Student: The starting design is a 74-residue minibinder: QKRKESEEEKLKRYAKALFKAFLEFVDENGGDADDDALEEFIREFLGDDGAYDFDELRDYAFELLENYLERRRQ

Its target is a nucleotidyltransferase domain-containing protein from Pseudomonadota: MTGMDLTPEQGATLQVLLRRFLPGVTVWAYGSRVKGTARPYSDLDLMVFTTPAQSSLVSELREALDESNLPFLVDVLVWDDLPASFHRNIEEKYAVVQEGNENQR

A model of the two together, with the target as the first chain:
């Protein structure tokens, strides 16, 4: 995962869990690991573009991330749960972790 | 038995994310992390956005600050 200050093994772990719980969902990373200010123990901050119907999948993803071998906390927020001010903040600097399937052909 | 997140749980997640942004702000600007600075940050960050109740958001963020400062004493 380029641009998130993760090892290849950490990136692979993240990708496996995202594909398992949120297949086809857009996911962004933001915060210190994307801004280049992260420390080794800094949280990984994720934004998921899930619908309300997918809320239990998000909860399951959070549990799986907590049980993983990642040496830092992974915080997962849902885009539609946040106010516009937070959207603008995140949009200033983010990395795409997973591309969504919104453009079906 | 899948469980949907309550509105209170959503508020707490947002407060945590906002508190983390506050700590990054303090680290970058060299100030102290105290109640007055956190409240000012929340007011400036939210502006006129009424998505969450300011008093509830502030109160939970203050709890996070208290826990953060307590851990640093150890």
């Amino acid at each position: 995962m380029t641009g998130m200050d993760l090892t290849p093994e950490q990136g692979a772990t993240l990708q496996v869990l995202l594909r398992r719980f949120l297949p086809g969902v857009t996911v962004w990373a933001y915060g210190s690991r994307v801004k280049g200010t992260a420390r080794p123990y800094s949280d990984l901050d994720l934004m998921v573009f899930t619908t309300p119907a997918q809320s239990s999948l998000v909860s399951e993803l959070r549990e799986a991330l907590d049980e993983s071998n990642l040496p830092f906390l992974v915080d997962v927020l849902v885009w539609d749960d946040l106010p516009a001010s937070f959207h603008r903040n995140i949009e200033e600097k983010y990395a795409v972790v997973q591309e969504g399937n919104e453009n079906q052909r | 038995q899948k469980r949907k997140e309550s509105e209170e749980e959503k508020l707490k997640r947002y407060a945590k994310a906002l508190f983390k942004a506050f700590l990054e702000f303090v680290d970058e600007n060299g100030g102290d992390a105290d109640d007055d600075a956190l409240e000012e940050f929340i007011r400036e960050f939210l502006g006129d956005d009424g998505a969450y109740d300011f008093d509830e958001l502030r109160d939970y963020a203050f709890e996070l600050l208290e826990n953060y400062l307590e851990r640093r004493r150890q």

How does the binder sit?

Tutor: Every structure and binding outcome here is a computational prediction, not a measurement. The binder's first helix supplies most contacts: Lys16 and Lys20 face an acidic patch of target Asp43, Asp45 and Asp75, while Tyr14 and Ala17 rest on the surface formed by target Leu82, Pro83 and Phe86. The second helix and following loop contact target Pro83, Ser85, Phe86 and Asn89.

Student: What if binder Glu5 goes to Leu and Phe45 to Met?

Tutor: Glu5, in the first helix, pairs with target Arg62 but lies near acidic Asp81. Phe45, in the second, contacts target Ser85, Phe86 and Asn89. The mutant is a much better predicted binder and becomes the parent sequence. Leu5 has no stable contact, Met45 keeps target Phe86, and binder Lys16, Leu18 and Glu24 gain contacts. Relieved repulsion or flexible methionine may improve the seating.

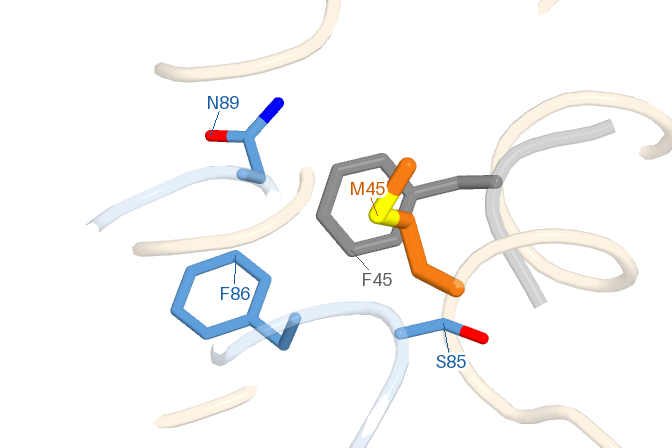
Phe45 to Met near target Ser85, Phe86 and Asn89, with the old side chain gray, the new orange and the target blue. Each close-up shows one of several predicted models, with close polar atoms joined by dashes; a bond that most other predictions lack is treated as absent in the text.

Student: And Lys20 to Arg with Glu24 to Asp?

Tutor: Both sit in the first helix. Lys20 bridges the acidic patch; Glu24 contacts target Gly31, Ser32's backbone and Lys35. The pair is expected to hurt and is dropped. Arg20 keeps the salt bridges, while shorter Asp24 scarcely reaches its partners. Either lost reach or arginine's bulk could be responsible.

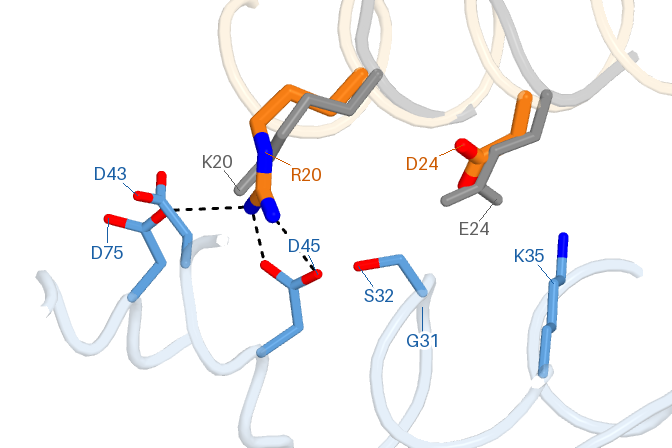
Lys20 to Arg and Glu24 to Asp near target Ser32, Lys35, Asp43, Asp45 and Asp75.

Student: What about Ala21 to Leu and Tyr52 to Met?

Tutor: Ala21 grazes target Phe86 and Asn89; the loop's Tyr52 hydrogen-bonds to target Asp81's backbone. This is a poorer predicted binder. Leu21 adds packing against target Tyr30, Phe86 and Ile90, but Met52 loses the hydrogen bond and binder Lys10 loses its salt bridge to Asp81. Those losses may outweigh the gain.

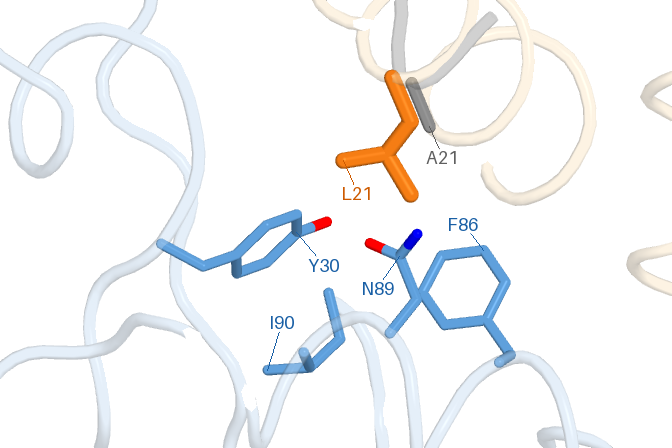
Ala21 to Leu among target Tyr30, Phe86, Asn89 and Ile90.

Student: Suppose Glu24 goes to Phe and Glu44 to Leu?

Tutor: Glu24 holds target Ser32 and Lys35, while Glu44, in the second helix, brushes target Ser85. The change is predicted to be strongly deleterious. No reliable binding arrangement emerges, so I can only suspect that a hydrophobic ring suits Glu24's polar surroundings poorly.

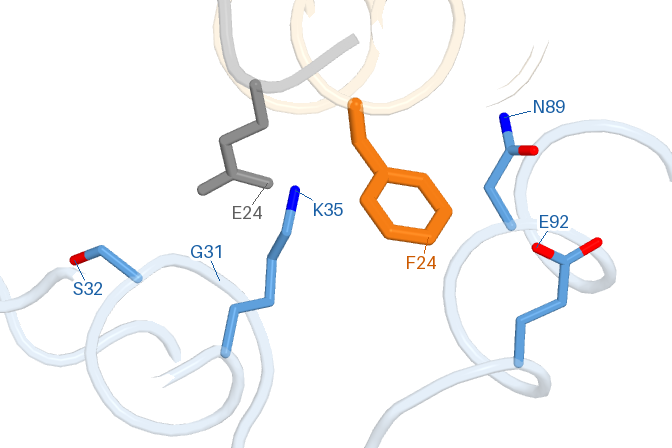
Glu24 to Phe near target Gly31, Ser32 and Lys35.

Student: How about Arg13 to Leu with Glu44 to Arg?

Tutor: Arg13, in the first helix, lies against target Arg62 despite their like charges; Glu44 skims target Ser85. These replacements are expected to hurt badly. Leu13 meets target Leu77 instead, Arg44 finds no lasting partner, and binder Glu24 loses its bond to target Ser32. Arg13's packing may be worth the repulsion, though the charge reversal at 44 could also matter.

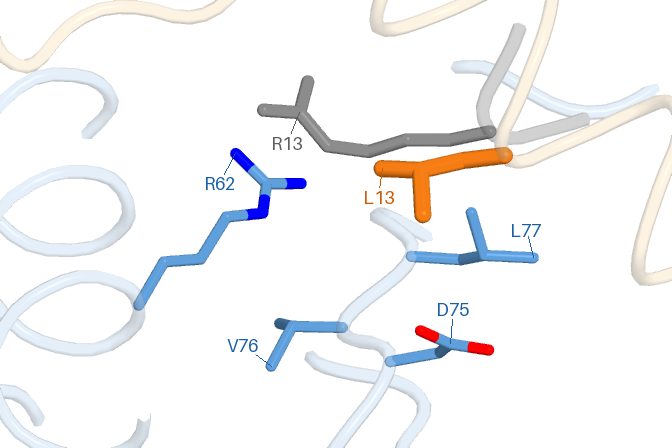
Arg13 to Leu near target Arg62 and Leu77.

Student: And Leu18 to Phe with Lys20 to Arg?

Tutor: Leu18 rests on target Phe86, and Lys20 bridges the acidic patch. The mutant is a far poorer predicted binder. Phe18 additionally reaches target Pro83, but Arg20 misses target Asp75, binder Tyr14 leaves target Phe86, and binder Glu24 loses its hydrogen bond. Larger side chains may be displacing the helix.

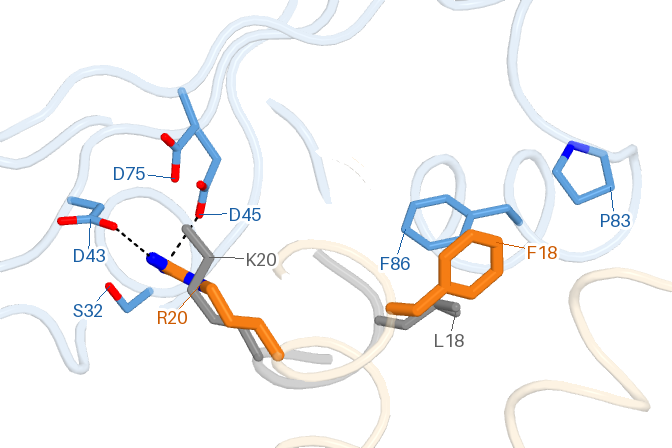
Leu18 to Phe and Lys20 to Arg near target Asp43, Asp45, Asp75, Pro83 and Phe86.

Student: What happens with Lys16 to Glu and Glu24 to Arg?

Tutor: Lys16 pairs with target Asp43 and Asp75, and Glu24 with target Lys35. Reversing both charges is predicted to be highly deleterious. The binder's placement becomes uncertain, plausibly because each replacement would face its own charge.

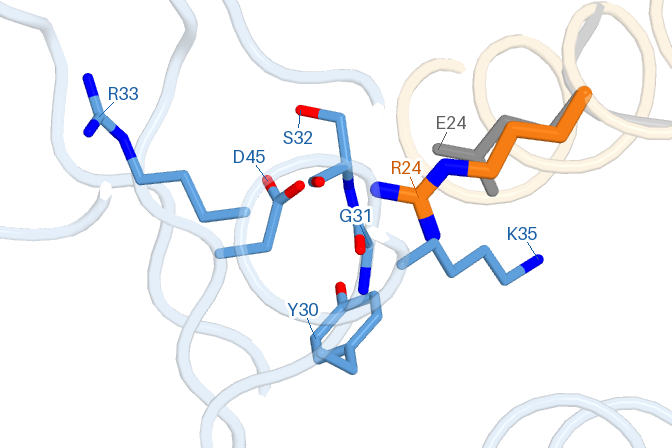
Glu24 to Arg, overlaid on the parent sequence's pose, near target Ser32, Arg33 and Lys35.

Student: And Tyr14 to Phe with Asp49 to Glu?

Tutor: Tyr14 covers target Leu82, Pro83 and Phe86; Asp49, in the loop, now only grazes Pro83. This is a better predicted binder, and both replacements enter the parent sequence. Phe14 keeps the same partners, while Glu49 lies against Pro83 and hydrogen-bonds to target Ala84's backbone. Glutamate's extra reach may help, as may removing a hydroxyl from a hydrophobic contact.

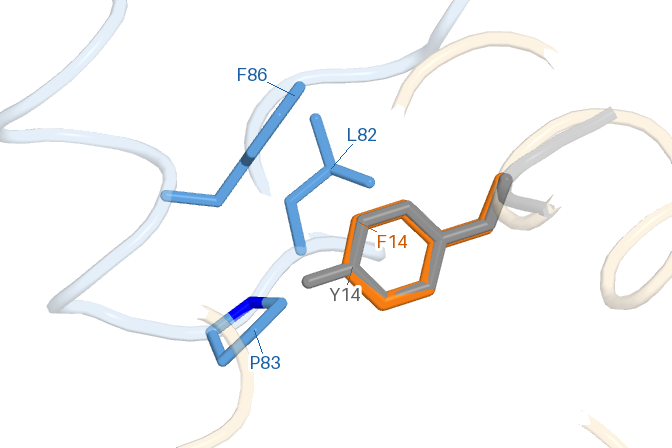
Tyr14 to Phe against target Leu82, Pro83 and Phe86.

Student: What about Glu24 to Asp with Asp53 to Ser?

Tutor: Glu24 now touches target Ser32 and hydrogen-bonds to Thr37; the loop's Asp53 has no regular partner. The pair is predicted to be neutral, so the parent sequence stays. Asp24 forms a salt bridge with target Lys35, perhaps an even trade, and Ser53 remains unengaged. This casts some suspicion on Arg20 in the earlier Asp24 mutant, although the parent sequence differs.

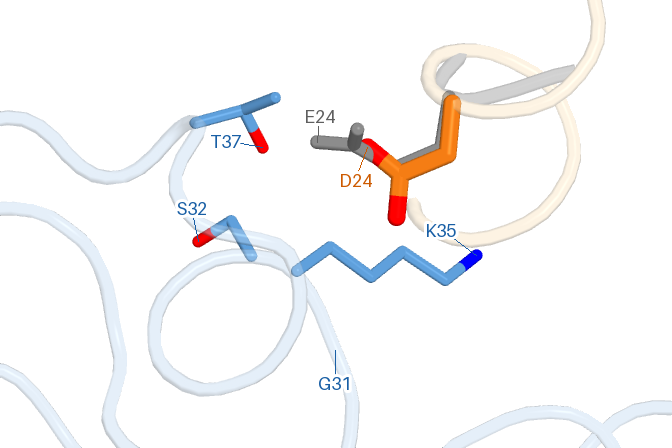
Glu24 to Asp near target Ser32, Lys35 and Thr37.

Student: Suppose Glu28 goes to Ser and Glu49 to Arg?

Tutor: Glu28, in the first helix, pairs with target Lys35; Glu49 holds target Pro83 and Ala84. The change is expected to hurt greatly. Ser28 loses the salt bridge, and Arg49 keeps Pro83 without the backbone hydrogen bond. Both acidic groups may have been useful anchors.

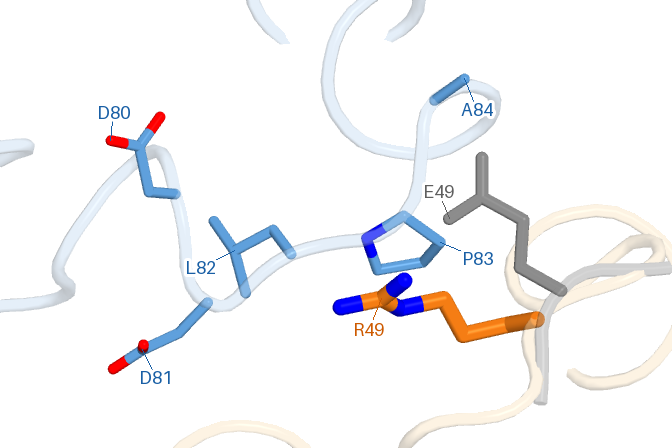
Glu49 to Arg near target Pro83 and Ala84.

Student: How about Leu18 to Ile and Ala51 to Ile?

Tutor: Leu18 leans on target Phe86, while the loop's Ala51 makes no consistent contact. The pair is predicted to be beneficial and joins the parent sequence. Ile18 only brushes Phe86, but Ile51 reaches target Pro83. Covering that nonpolar ring is a plausible gain, though neither replacement is tested alone.

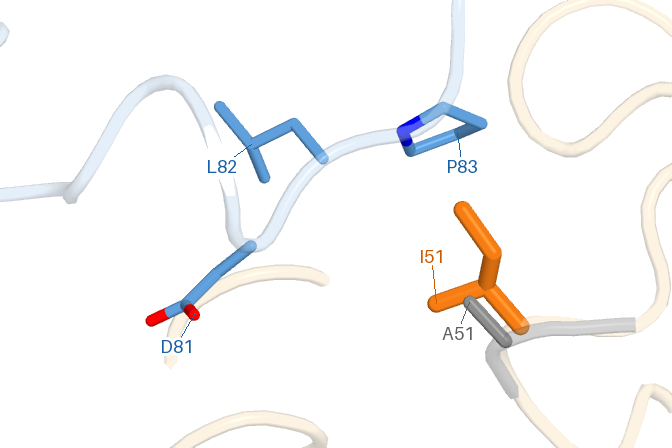
Ala51 to Ile beside target Asp81, Leu82 and Pro83.

Student: And Lys10 to Glu with Ile18 to Met?

Tutor: Lys10, in the first helix, forms a salt bridge with target Asp81; Ile18 skims target Phe86. The result is a poorer predicted binder. Met18 makes similarly little contact, while Glu10 puts negative charge beside Asp81, the likelier cause. Binder Glu24 also slips off target Ser32.

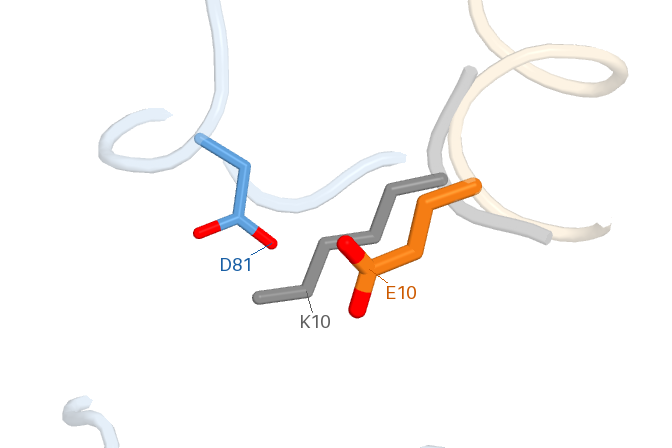
Lys10 to Glu beside target Asp81.

Student: What about Gln1 to Asn with Glu24 to Asp?

Tutor: Gln1, at the binder's tip, has no stable partner; Glu24 contacts target Ser32 and Thr37. Predicted binding is essentially unchanged, and the parent sequence stays. Asn1 remains free, Asp24 again pairs with target Lys35, and binder Lys20 gains packing on target Asp43. Either acid seems workable here.

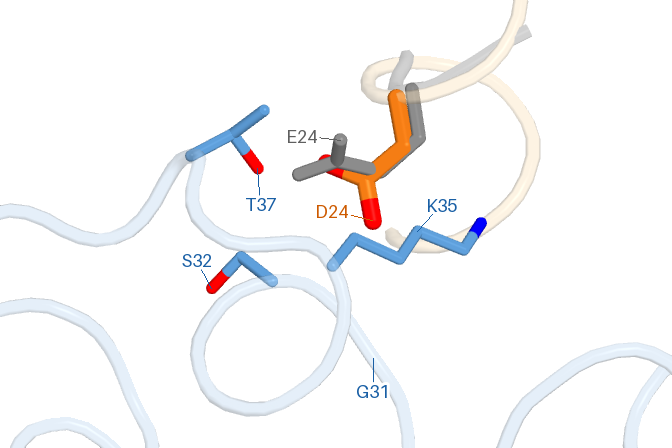
Glu24 to Asp near target Gly31, Ser32, Lys35 and Thr37.

Student: And Ser6 to Glu with Glu66 to Arg?

Tutor: These sit in the first and third helices, neither in sustained contact with the target. The replacements are predicted to be neutral and are not kept. The new side chains also lack partners, which probably explains the tolerance.

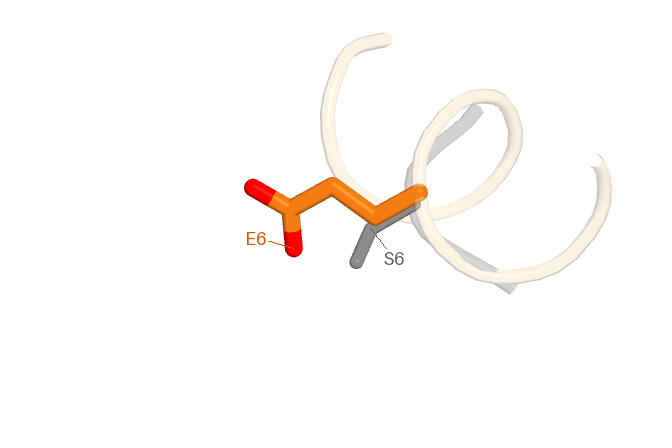
Ser6 to Glu, with no target residue near enough to show.

Student: What happens with Lys20 to Asn and Glu49 to Met?

Tutor: Lys20 bridges the acidic patch, and Glu49 bonds to target Ala84's backbone beside Pro83. This mutant is a much poorer predicted binder. It has no dependable placement; presumably, losing lysine's charge and glutamate's hydrogen bond loosens separate parts of the interface.

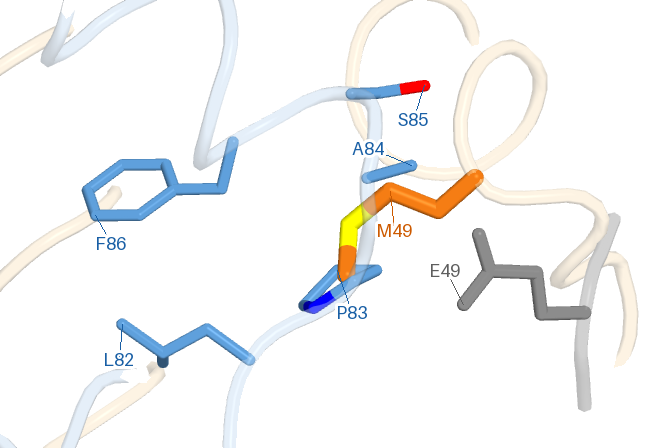
Glu49 to Met, overlaid on the parent sequence's pose, near target Pro83 and Ala84.

Student: How about Leu46 to Glu and Tyr52 to Trp?

Tutor: Leu46, in the second helix, grazes target Pro83; Tyr52 hydrogen-bonds to target Asp81's backbone. The pair is expected to hurt severely. Glu46 still grazes Pro83, and Trp52 merely brushes Asp81 and Pro83. Like methionine, tryptophan loses the bond, suggesting tyrosine's hydroxyl matters, though a charge at 46 might also disturb the binder's fold.

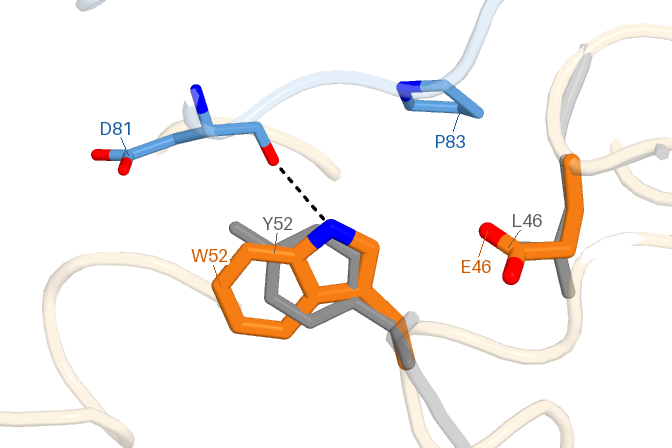
Leu46 to Glu and Tyr52 to Trp near target Asp81 and Pro83.

Student: And Phe14 to Tyr with Lys16 to Arg?

Tutor: Phe14 covers target Leu82, Pro83 and Phe86; Lys16 pairs with target Asp43 and Asp75. Together the replacements are predicted to be strongly deleterious. Tyr14 keeps those contacts, but Arg16 loses Asp43, and binder Glu24 approaches the like charge of target Asp45. Arginine may fit this patch poorly, and the restored hydroxyl may contribute.

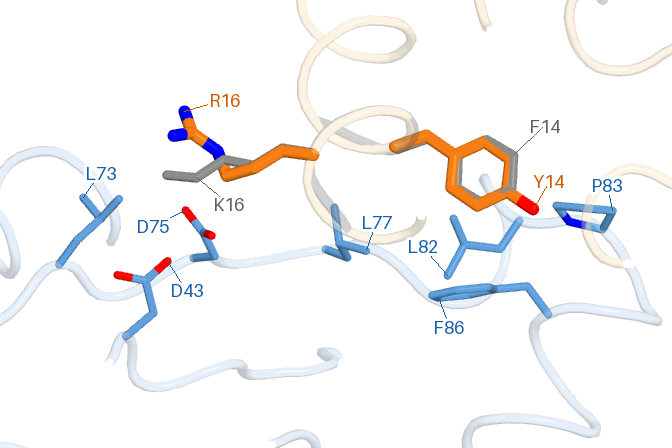
Phe14 to Tyr and Lys16 to Arg near target Asp43, Asp75, Leu82, Pro83 and Phe86.

Student: What about Arg13 to His with Glu49 to Asn?

Tutor: Arg13 lies against target Arg62, and Glu49 holds target Pro83 and Ala84. The mutant is a far poorer predicted binder. His13 keeps Arg62 and gains a hydrogen bond to it, so contacts there don't explain the drop. Shorter Asn49 retains Pro83 but misses Ala84's backbone, a possible cause.

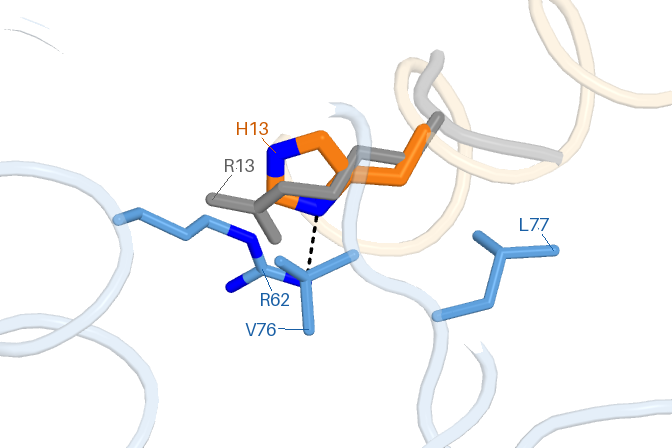
Arg13 to His near target Arg62, Val76 and Leu77.

Student: Which design comes out best?

Tutor: The one carrying Glu5 to Leu, Tyr14 to Phe, Leu18 to Ile, Phe45 to Met, Asp49 to Glu and Ala51 to Ile. It is a much better predicted binder than the start, with a confidently modelled interface: QKRKLSEEEKLKRFAKAIFKAFLEFVDENGGDADDDALEEFIREMLGDEGIYDFDELRDYAFELLENYLERRRQ

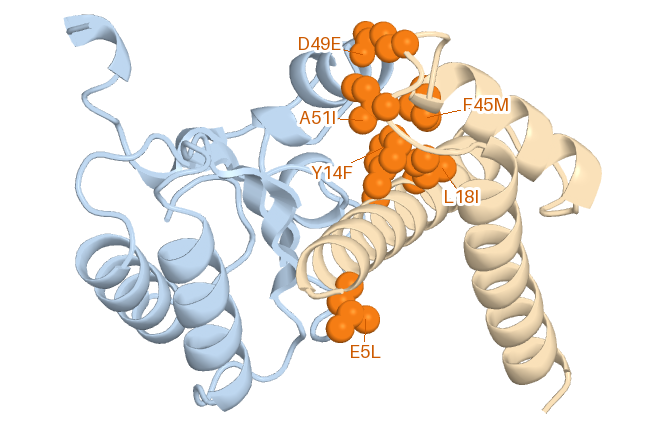
The final complex, with the target pale blue, the binder pale orange and side chains changed from the start as orange spheres.

Student: So what does this target want?

Tutor: The predictions favor hydrophobic cover over target Leu82, Pro83 and Phe86, supplied by binder Phe14, Ala17, Met45 and Ile51. They favor lysines at binder positions 16 and 20 for the acidic patch, and at 10 for target Asp81. Position 24 suits either acid, near target Ser32, Lys35 and Thr37. Binder Glu49 and Tyr52 provide the reach and polar tips to bond with the backbone of target Ala84 and Asp81, and Arg13 seems worth keeping against target Arg62.

Because replacements come in pairs, individual credit remains uncertain. Still, the predictions argue against reversing paired charges, substituting arginine for the lysines at 16 and 20, and giving up those backbone hydrogen bonds, even when a mutant gains packing elsewhere.